The target is an outer membrane efflux protein from Thalassobium sp. R2A62, and the sequence shown may be only one domain of it.

Target sequence: MKVEAESSRAVASAIAARAGYLPGVSLTGAVGSGGSRANIGVSADNGYGWGKGASLKAIEAEEAAAAARVGQSREDANRVLRSLEAQLASLNTQQGERESIAAQAKANFELFDEQYRAGQRTVMDVISVYETHLDTQADAAVVKYQKARVRLAIANERGTLVEGERI

Starting binder, 78 residues: DDLEDEILAIIEDDEREIDRNADKAERRLDEIGDEVDEEPDPEERRRRKKEVKKAKKRLKKIFKKTRRRIDELYEDAE

Modelled complex:
Amino acid sequence: MKVEAESSRAVASAIAARAGYLPGVSLTGAVGSGGSRANIGVSADNGYGWGKGASLKAIEAEEAAAAARVGQSREDANRVLRSLEAQLASLNTQQGERESIAAQAKANFELFDEQYRAGQRTVMDVISVYETHLDTQADAAVVKYQKARVRLAIANERGTLVEGERI
Amino acid sequence: DDLEDEILAIIEDDEREIDRNADKAERRLDEIGDEVDEEPDPEERRRRKKEVKKAKKRLKKIFKKTRRRIDELYEDAE
Repeated sequence: MKVEAESSRAVASAIAARAGYLPGVSLTGAVGSGGSRANIGVSADNGYGWGKGASLKAIEAEEAAAAARVGQSREDANRVLRSLEAQLASLNTQQGERESIAAQAKANFELFDEQYRAGQRTVMDVISVYETHLDTQADAAVVKYQKARVRLAIANERGTLVEGERI
Repeated sequence: DDLEDEILAIIEDDEREIDRNADKAERRLDEIGDEVDEEPDPEERRRRKKEVKKAKKRLKKIFKKTRRRIDELYEDAE
């Protein structure tokens, strides 16, 4: 994983170089696009060249914070993916239900139109059930659209997960 | 790219089906109007003409409502 391998190299680089607290900035840059999070970069201590024991402890604390942040970021991404997959399963069920309701509304409209031709229904009765048919058709279209949006979101999330793992 | 095109195609397919449904309904109502013109009782003919006119107005409102819902999908897709 570029992030994990880079975290390991960043720690070694911080020991060898002044860091300018590079890990905080670098990790914040990679994770900062993800919204609110711990501001590890603001806690950077650039007192290098003195307090060798204190410098090592600070580096060890930064390593632990970075590892925890990567782990939390991966868990967050998996949680989002599971949530999206649950949404997709729900939308698949809804699509079937909405299509069935639309088919029933269409059949009812056709029945009412036949009953109008037989003198048993008014034209306003037929229009009323036609409105229901059209509404159910639109409802099914909305669910179909929402399903496609969730499929897109899943694809994007899986692409992000794969990239994160390679780092 | 391809996924955004797929989403737009879904909306376009459903819009086309709804438009076909709307055209059928409008033609059917015109046919009913023609049948009303053949009603021999003048009082009943007048009553049924009023009803058909009212139904046509209602149908136009229904289509306007549905068109707005479809337009919202296009806006959300953008």

Everything said here about structure or binding comes from a structure prediction model, and none of it has been measured in a laboratory.

The first variant carries three mutations, E17M, A25G and E51D. In the parent sequence, E17 on the binder's first helix hydrogen-bonds to the target's Q137, and A25, further along that helix, packs against the target's Y130. E51, on the second helix, lies against the target's V123. For variant E17M/A25G/E51D, affinity is predicted to be greatly decreased relative to the parent sequence, which therefore stays as it was. M17 now packs on Q137 instead of hydrogen-bonding to it, G25 has almost no contact with Y130, and D51 only grazes V123 and M124. The thinner contact at 25 and 51 may contribute, but it looks too modest to explain so large a drop, and the three mutations cannot be separated.

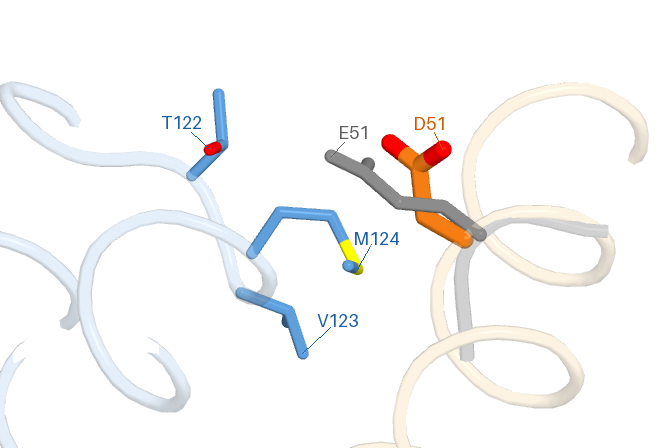
Close-up of E51D on the binder, with the old side chain in gray, the new one in orange, and the target's T122, V123 and M124 in blue. In every panel, a dashed line is a polar contact in that particular model; some don't hold up in repeat predictions, and the text doesn't count them.

The next variant combines E17M with L59A and F63H. E17 again starts from its hydrogen bond to the target's Q137. L59 and F63 both sit on the second helix, where L59 packs on Y130 and F63 on Y130 and L134. For binding to the target, E17M/L59A/F63H is predicted to be beneficial, by a clear margin, so all three mutations are carried into the parent sequence. M17 packs on Q137, while A59 and H63 touch their old neighbors only lightly. Elsewhere, the binder's I62 gains contact with L134. The side chains at 59 and 63 lose contact rather than gain it, so the contacts do not really explain the improvement. One cautious inference is that a large greasy residue is not essential at either position.

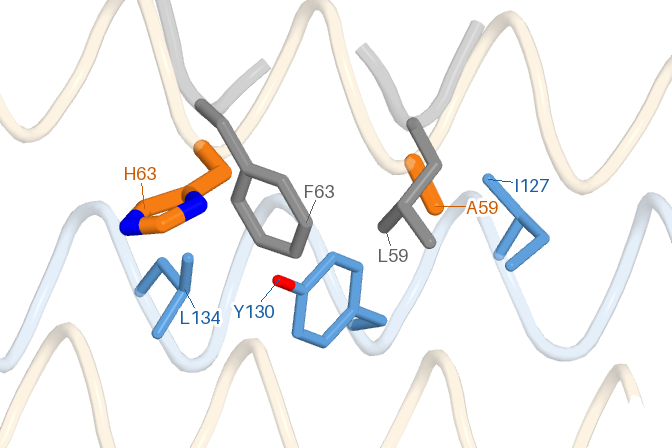
Close-up of F63H and L59A on the binder, with the target's I127, Y130 and L134.

Now two arginines change, in R28W and R58Q. R28, on the first helix, forms a salt bridge with the target's D113, although it also sits near the like-charged R117. R58, on the second helix, packs on I127 and forms a salt bridge with E131. The R28W/R58Q variant's affinity for the target is estimated to be lower than that of the parent sequence, which is kept. W28 hydrogen-bonds to D113 and packs broadly, over D113, Y116, V123 and V126, while Q58 packs on M124 and I127. Despite the extra surface covered by the tryptophan, both salt bridges are gone. Losing positive charge opposite the target's acids is a likely reason, though the pair does not show which arginine matters more.

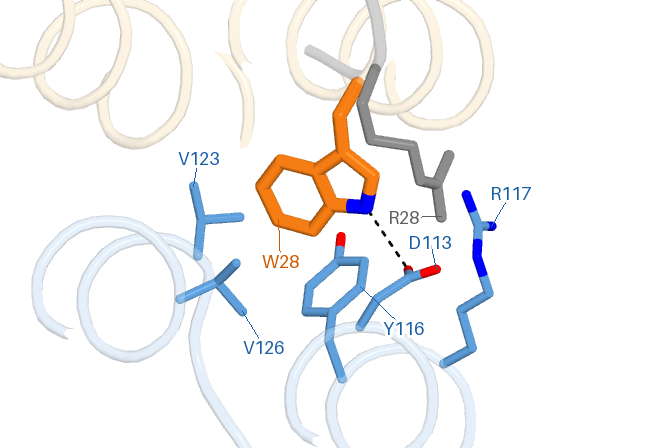
Close-up of R28W on the binder, with the target's D113, Y116, R117, V123 and V126.

The following variant places A55L, K65E and A77M together on the second helix. A55 packs on the target's V123 and I127. K65 forms salt bridges with E131 and D135, and A77, near the end of the helix, makes a backbone hydrogen bond to Y145. It is A55L/K65E/A77M that is being evaluated, and the resulting binder is predicted to be a far looser binder of the target than the parent sequence, which does not change. The model finds no placement it can trust, so there are no new contacts to read. K65E is a plausible contributor, since it would set a negative charge facing two acids, but the other two mutations are not cleared.

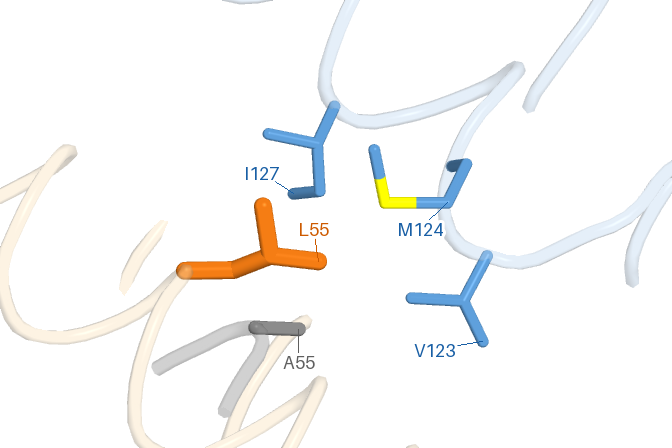
Close-up of A55L on the binder, with the target's V123, M124 and I127.

Position 55 changes again in I11V/I18G/A55G. On the first helix, I11 packs on the target's Y145 and I18 lightly touches L134 and Q137. A55 is once more the alanine against V123 and I127. For this variant, affinity is predicted to be greatly decreased relative to the parent sequence, and none of the mutations is kept. Again the model cannot settle the binder on the target, so individual contacts cannot be compared. All three mutations trim hydrophobic bulk, and their combined loss may weaken the interface.

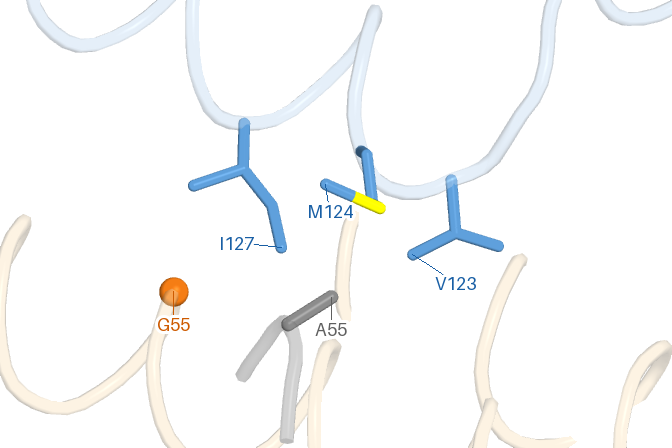
Close-up of A55G on the binder, with the target's V123, M124 and I127.

Two first-helix residues change next, in N21Q and L29G. N21 hydrogen-bonds to the target's Q137, and L29 packs on I127. For binding to the target, N21Q/L29G is predicted to be strongly detrimental, and the parent sequence stands. Q21 finds new partners, hydrogen-bonding to H133 and packing on H133 and L134. G29, by contrast, has no lasting contact with the target. Since glycine has no side chain to replace leucine's hydrophobic one, L29G is the likelier source of trouble, though the variant does not isolate it.

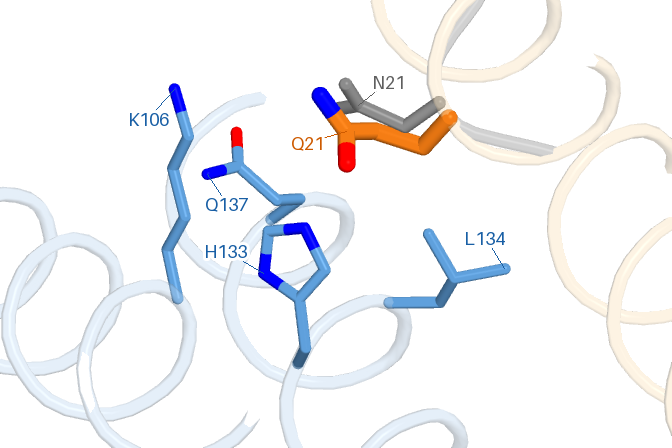
Close-up of N21Q on the binder, with the target's K106, H133, L134 and Q137.

The next variant brings A22T, A55P and H63I. A22, on the first helix, brushes the target's Y130. A55 packs on V123 and I127, and H63, also on the second helix, lightly touches Y130 and L134. The A22T/A55P/H63I variant's affinity for the target is estimated to be far lower than that of the parent sequence, which remains in place. No reliable pose emerges. Proline fits poorly inside a helix, so A55P may disturb the very helix that carries much of the interface, but this remains an inference from a triple change.

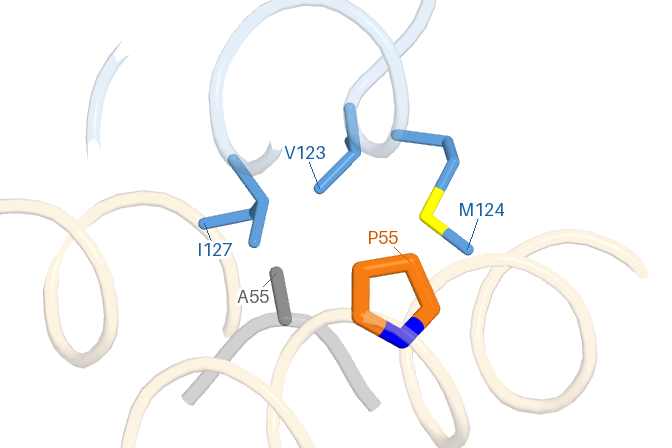
Close-up of A55P on the binder, with the target's V123, M124 and I127.

A22H and I62T come as a pair. A22 starts from its slight touch on the target's Y130, while I62, on the second helix, packs on Y130, E131 and L134. It is A22H/I62T that is being evaluated, and the resulting binder is predicted to be a looser binder of the target than the parent sequence, so neither mutation is adopted. H22 gains a hydrogen bond to Y130, and T62 hydrogen-bonds to E131 while packing on E131 and L134. Yet the binder's K65 loses its salt bridges with both E131 and D135. The loss of those charge pairs may outweigh the new hydrogen bonds.

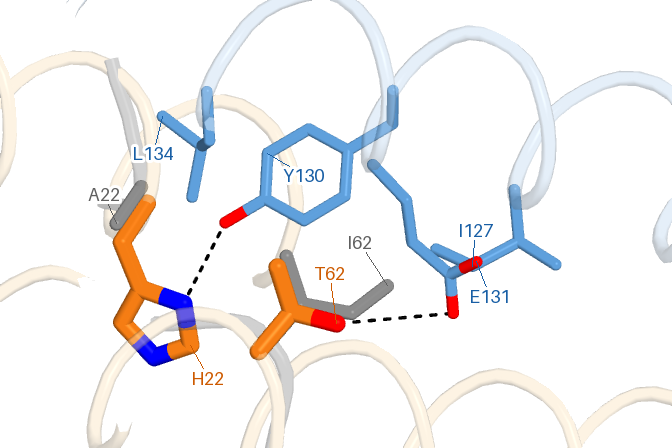
Close-up of I62T and A22H on the binder, with the target's I127, Y130, E131 and L134.

Charge is at issue again in E6K, A22L and K65R. E6, near the start of the first helix, forms a salt bridge with the target's R151. A22 grazes Y130, and K65 pairs with both E131 and D135. For variant E6K/A22L/K65R, affinity is predicted to be greatly decreased relative to the parent sequence, which is retained. K6 makes no steady contact, L22 packs on L134, and R65 keeps its salt bridge with D135 but not the one with E131. E6K replaces an attraction to R151 with a like charge, which is a probable contributor, although the three mutations arrive together.

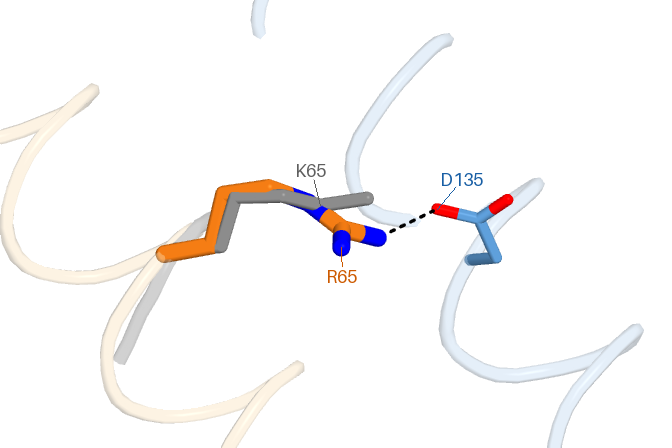
Close-up of K65R, with the old binder laid onto the new pose and the target's D135 shown.

The variant R28E/E51K/I70V returns to the arginine that pairs with the target's D113. E51 packs on V123, and I70, on the second helix, only skims A141. For binding to the target, R28E/E51K/I70V is predicted to be strongly detrimental, and nothing is carried forward. E28 now forms a salt bridge with R117 but places its negative charge near D113. K51 barely reaches V123, and V70 packs on A138. Like charges meeting at D113 offer a reasonable explanation, in keeping with the poorer result for R28W, though neither variant changes position 28 alone.

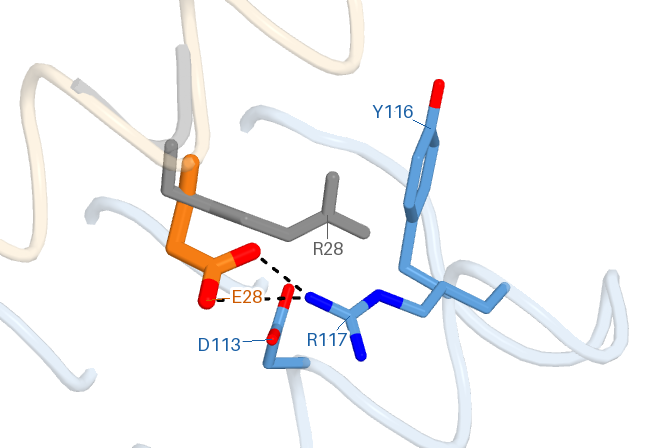
Close-up of R28E on the binder, with the target's D113, Y116 and R117.

Both mutations in D14F/A25G lie on the first helix. D14 packs on the target's A141 and forms a salt bridge with K144, and A25 packs on Y130. The D14F/A25G variant's affinity for the target is estimated to be higher than that of the parent sequence, by a clear margin, so both mutations join E17M, L59A and F63H in the new parent sequence. F14 gives up the salt bridge and packs on A138 and A141, while G25 loses steady contact. Phenylalanine's large hydrophobic ring plausibly suits these two alanines better than a charged aspartate. The share owed to A25G is unknown.

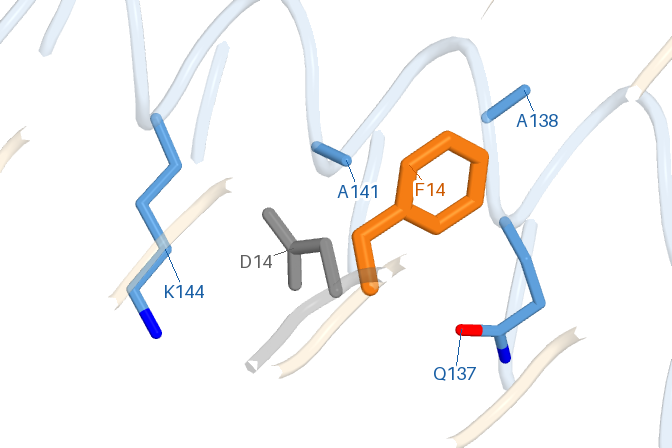
Close-up of D14F on the binder, with the target's Q137, A138, A141 and K144.

From this parent sequence, the next variant makes E39I, E51D and T66Q. E39 lies in the loop between the helices and has no steady contact with the target. E51 packs on V123, and T66, on the second helix, lightly touches L134. It is E39I/E51D/T66Q that is being evaluated, and the resulting binder is predicted to be about as tight a binder of the target as the parent sequence, which is left unchanged. I39 still reaches nothing, D51 packs on M124, and Q66 packs on L134 and hydrogen-bonds to D135. Elsewhere, D76 loses its salt bridge with R149, so gains and losses may roughly cancel.

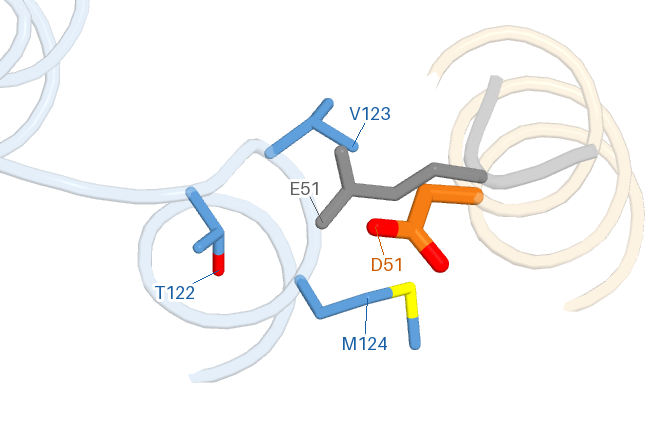
Close-up of E51D on the binder, with the target's T122, V123 and M124.

L3Y and I11F enlarge two residues on the first helix. L3 packs on the target's R151 and L152, and I11 packs on Y145. For variant L3Y/I11F, affinity is predicted to be decreased relative to the parent sequence, so L3 and I11 stay. Y3 keeps both old contacts and adds A155, and F11 still packs on Y145, but the binder's I7 loses its contact with R149. These contacts do not clearly account for the result. Crowding by the larger rings is possible, but unproven.

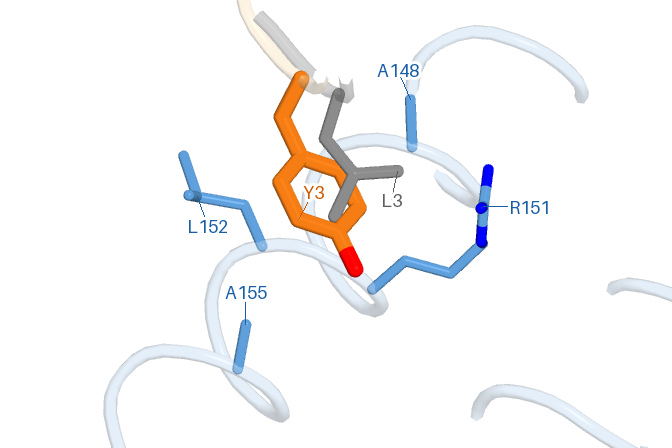
Close-up of L3Y on the binder, with the target's A148, R151, L152 and A155.

The next variant pairs I10D with F14M, a change at the newly adopted phenylalanine. I10 packs on the target's K144 and Y145, and F14 on A138 and A141. For binding to the target, I10D/F14M is predicted to be strongly detrimental, and the parent sequence keeps both original residues. D10 barely touches K144, and M14 packs on A141 and K144 but no longer on A138. Swapping a hydrophobic residue for a charged one at position 10 likely costs packing that the nearby lysine does not repay, though F14M may contribute too.

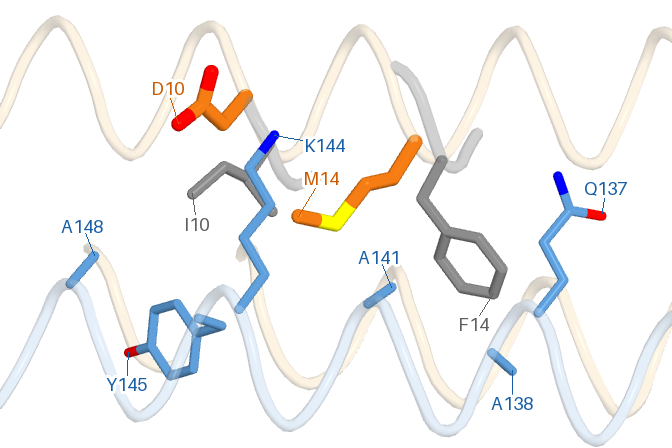
Close-up of F14M and I10D on the binder, with the target's Q137, A138, A141, K144, Y145 and A148.

P42D, R58L and T66Q all fall on the second helix. P42 has no steady contact with the target. R58 packs on I127 and forms a salt bridge with E131, while T66 skims L134. The P42D/R58L/T66Q variant's affinity for the target is estimated to be close to that of the parent sequence, and no mutation is taken up. D42 remains out of contact, L58 keeps its packing on I127 without the salt bridge, and Q66 hydrogen-bonds to D135. Hydrophobic contact at 58 may partly make up for the lost charge pair, or the other changes may mask its cost.

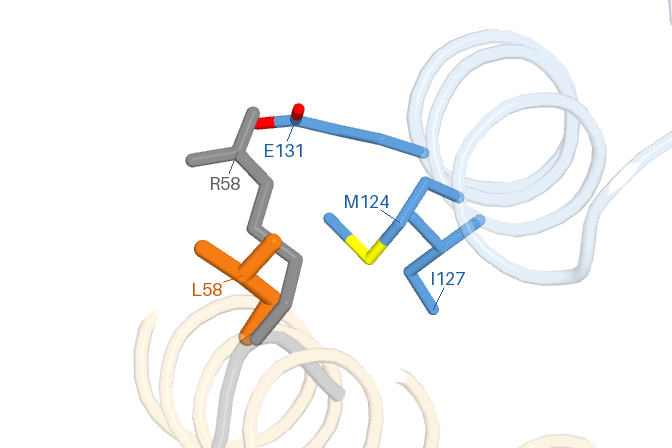
Close-up of R58L on the binder, with the target's M124, I127 and E131.

In L29I/R48K/T66E, every starting contact is faint: L29 with the target's V123, R48 with Y116, and T66 with L134. L29 is on the first helix, the other two on the second. It is L29I/R48K/T66E that is being evaluated, and the resulting binder is predicted to be about as tight a binder of the target as the parent sequence, which stays put. I29 shifts its light touch to I127, K48 makes no steady contact, and E66 packs on L134 despite sitting near the like-charged D135. Small changes at weak contacts plausibly have small effects.

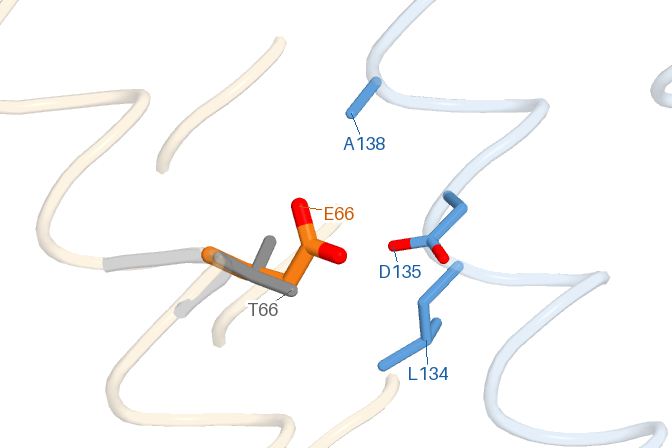
Close-up of T66E on the binder, with the target's L134, D135 and A138.

E51I and A55R alter neighboring parts of the second helix, where both E51 and A55 pack on the target's V123. For variant E51I/A55R, affinity is predicted to be greatly decreased relative to the parent sequence, and both mutations are dropped. The model gives no dependable pose, so it offers no replacement contacts. Arginine is much larger than alanine and carries a charge, which may not suit a place beside a valine, but E51I could also share the blame.

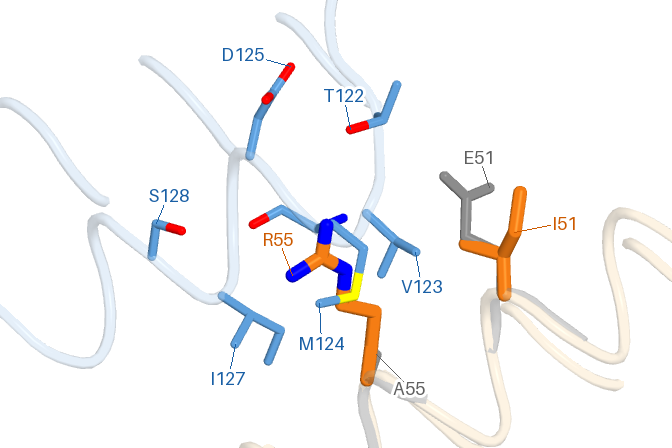
Close-up of A55R and E51I, with the variant laid onto the earlier design's pose and the target's T122, V123, M124, D125, I127 and S128 shown.

The variant I18V/E51D makes two conservative changes. I18, on the first helix, just touches the target's L134, and E51 packs on V123. For binding to the target, I18V/E51D is predicted to be roughly neutral, so the parent sequence is unchanged. V18 loses its faint contact, while D51 packs on M124. Both mutations preserve the character of the side chain, hydrophobic at 18 and acidic at 51, which may be why little changes.

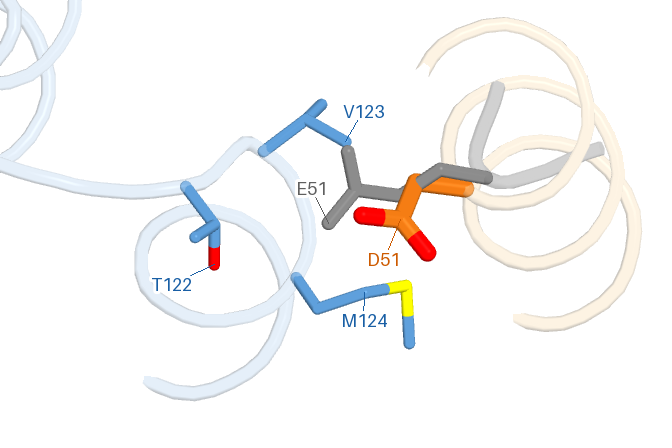
Close-up of E51D on the binder, with the target's T122, V123 and M124.

The best design is therefore the parent sequence carrying D14F, E17M, A25G, L59A and F63H, and it is predicted to bind far better than the starting binder.

Final binder: DDLEDEILAIIEDFERMIDRNADKGERRLDEIGDEVDEEPDPEERRRRKKEVKKAKKRAKKIHKKTRRRIDELYEDAE

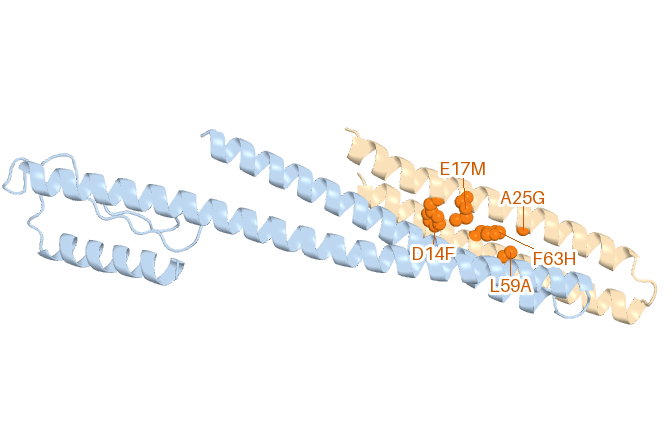
The whole final complex, with the target in pale blue, the binder in pale orange, and the side chains that differ from the start as orange spheres.

Taken together, the predictions favor a binder that matches this target's alternation of greasy and charged patches. Along the first helix, L3, I7, I10 and I11 cover the stretch around Y145, A148 and L152, and hydrophobic side chains suit it. An acid at position 10 looks costly, and larger rings at 3 and 11 bring no predicted gain. F14 extends this surface over A138 and A141.

Charges should oppose those of the target. E6 faces R151, R28 faces D113, and K65 faces E131 and D135. Every variant that reverses one of these charges is predicted to be far worse, though always with other mutations present. R58 seems more forgiving, since leucine is tolerated there in one combination.

Position 55 calls for the most caution. Leucine, glycine, proline and arginine each appear in variants that lose their reliable pose, so the predictions favor keeping the small alanine, even though none of these mutations was tested alone. I62 is also better left hydrophobic, on the evidence of one paired change. Positions 18, 51 and 66 accept some mild substitutions, but E51D also appears in one much weaker combination. The things to avoid are like charges facing each other, polar residues where the target is greasy, and disruption of the second helix near V123.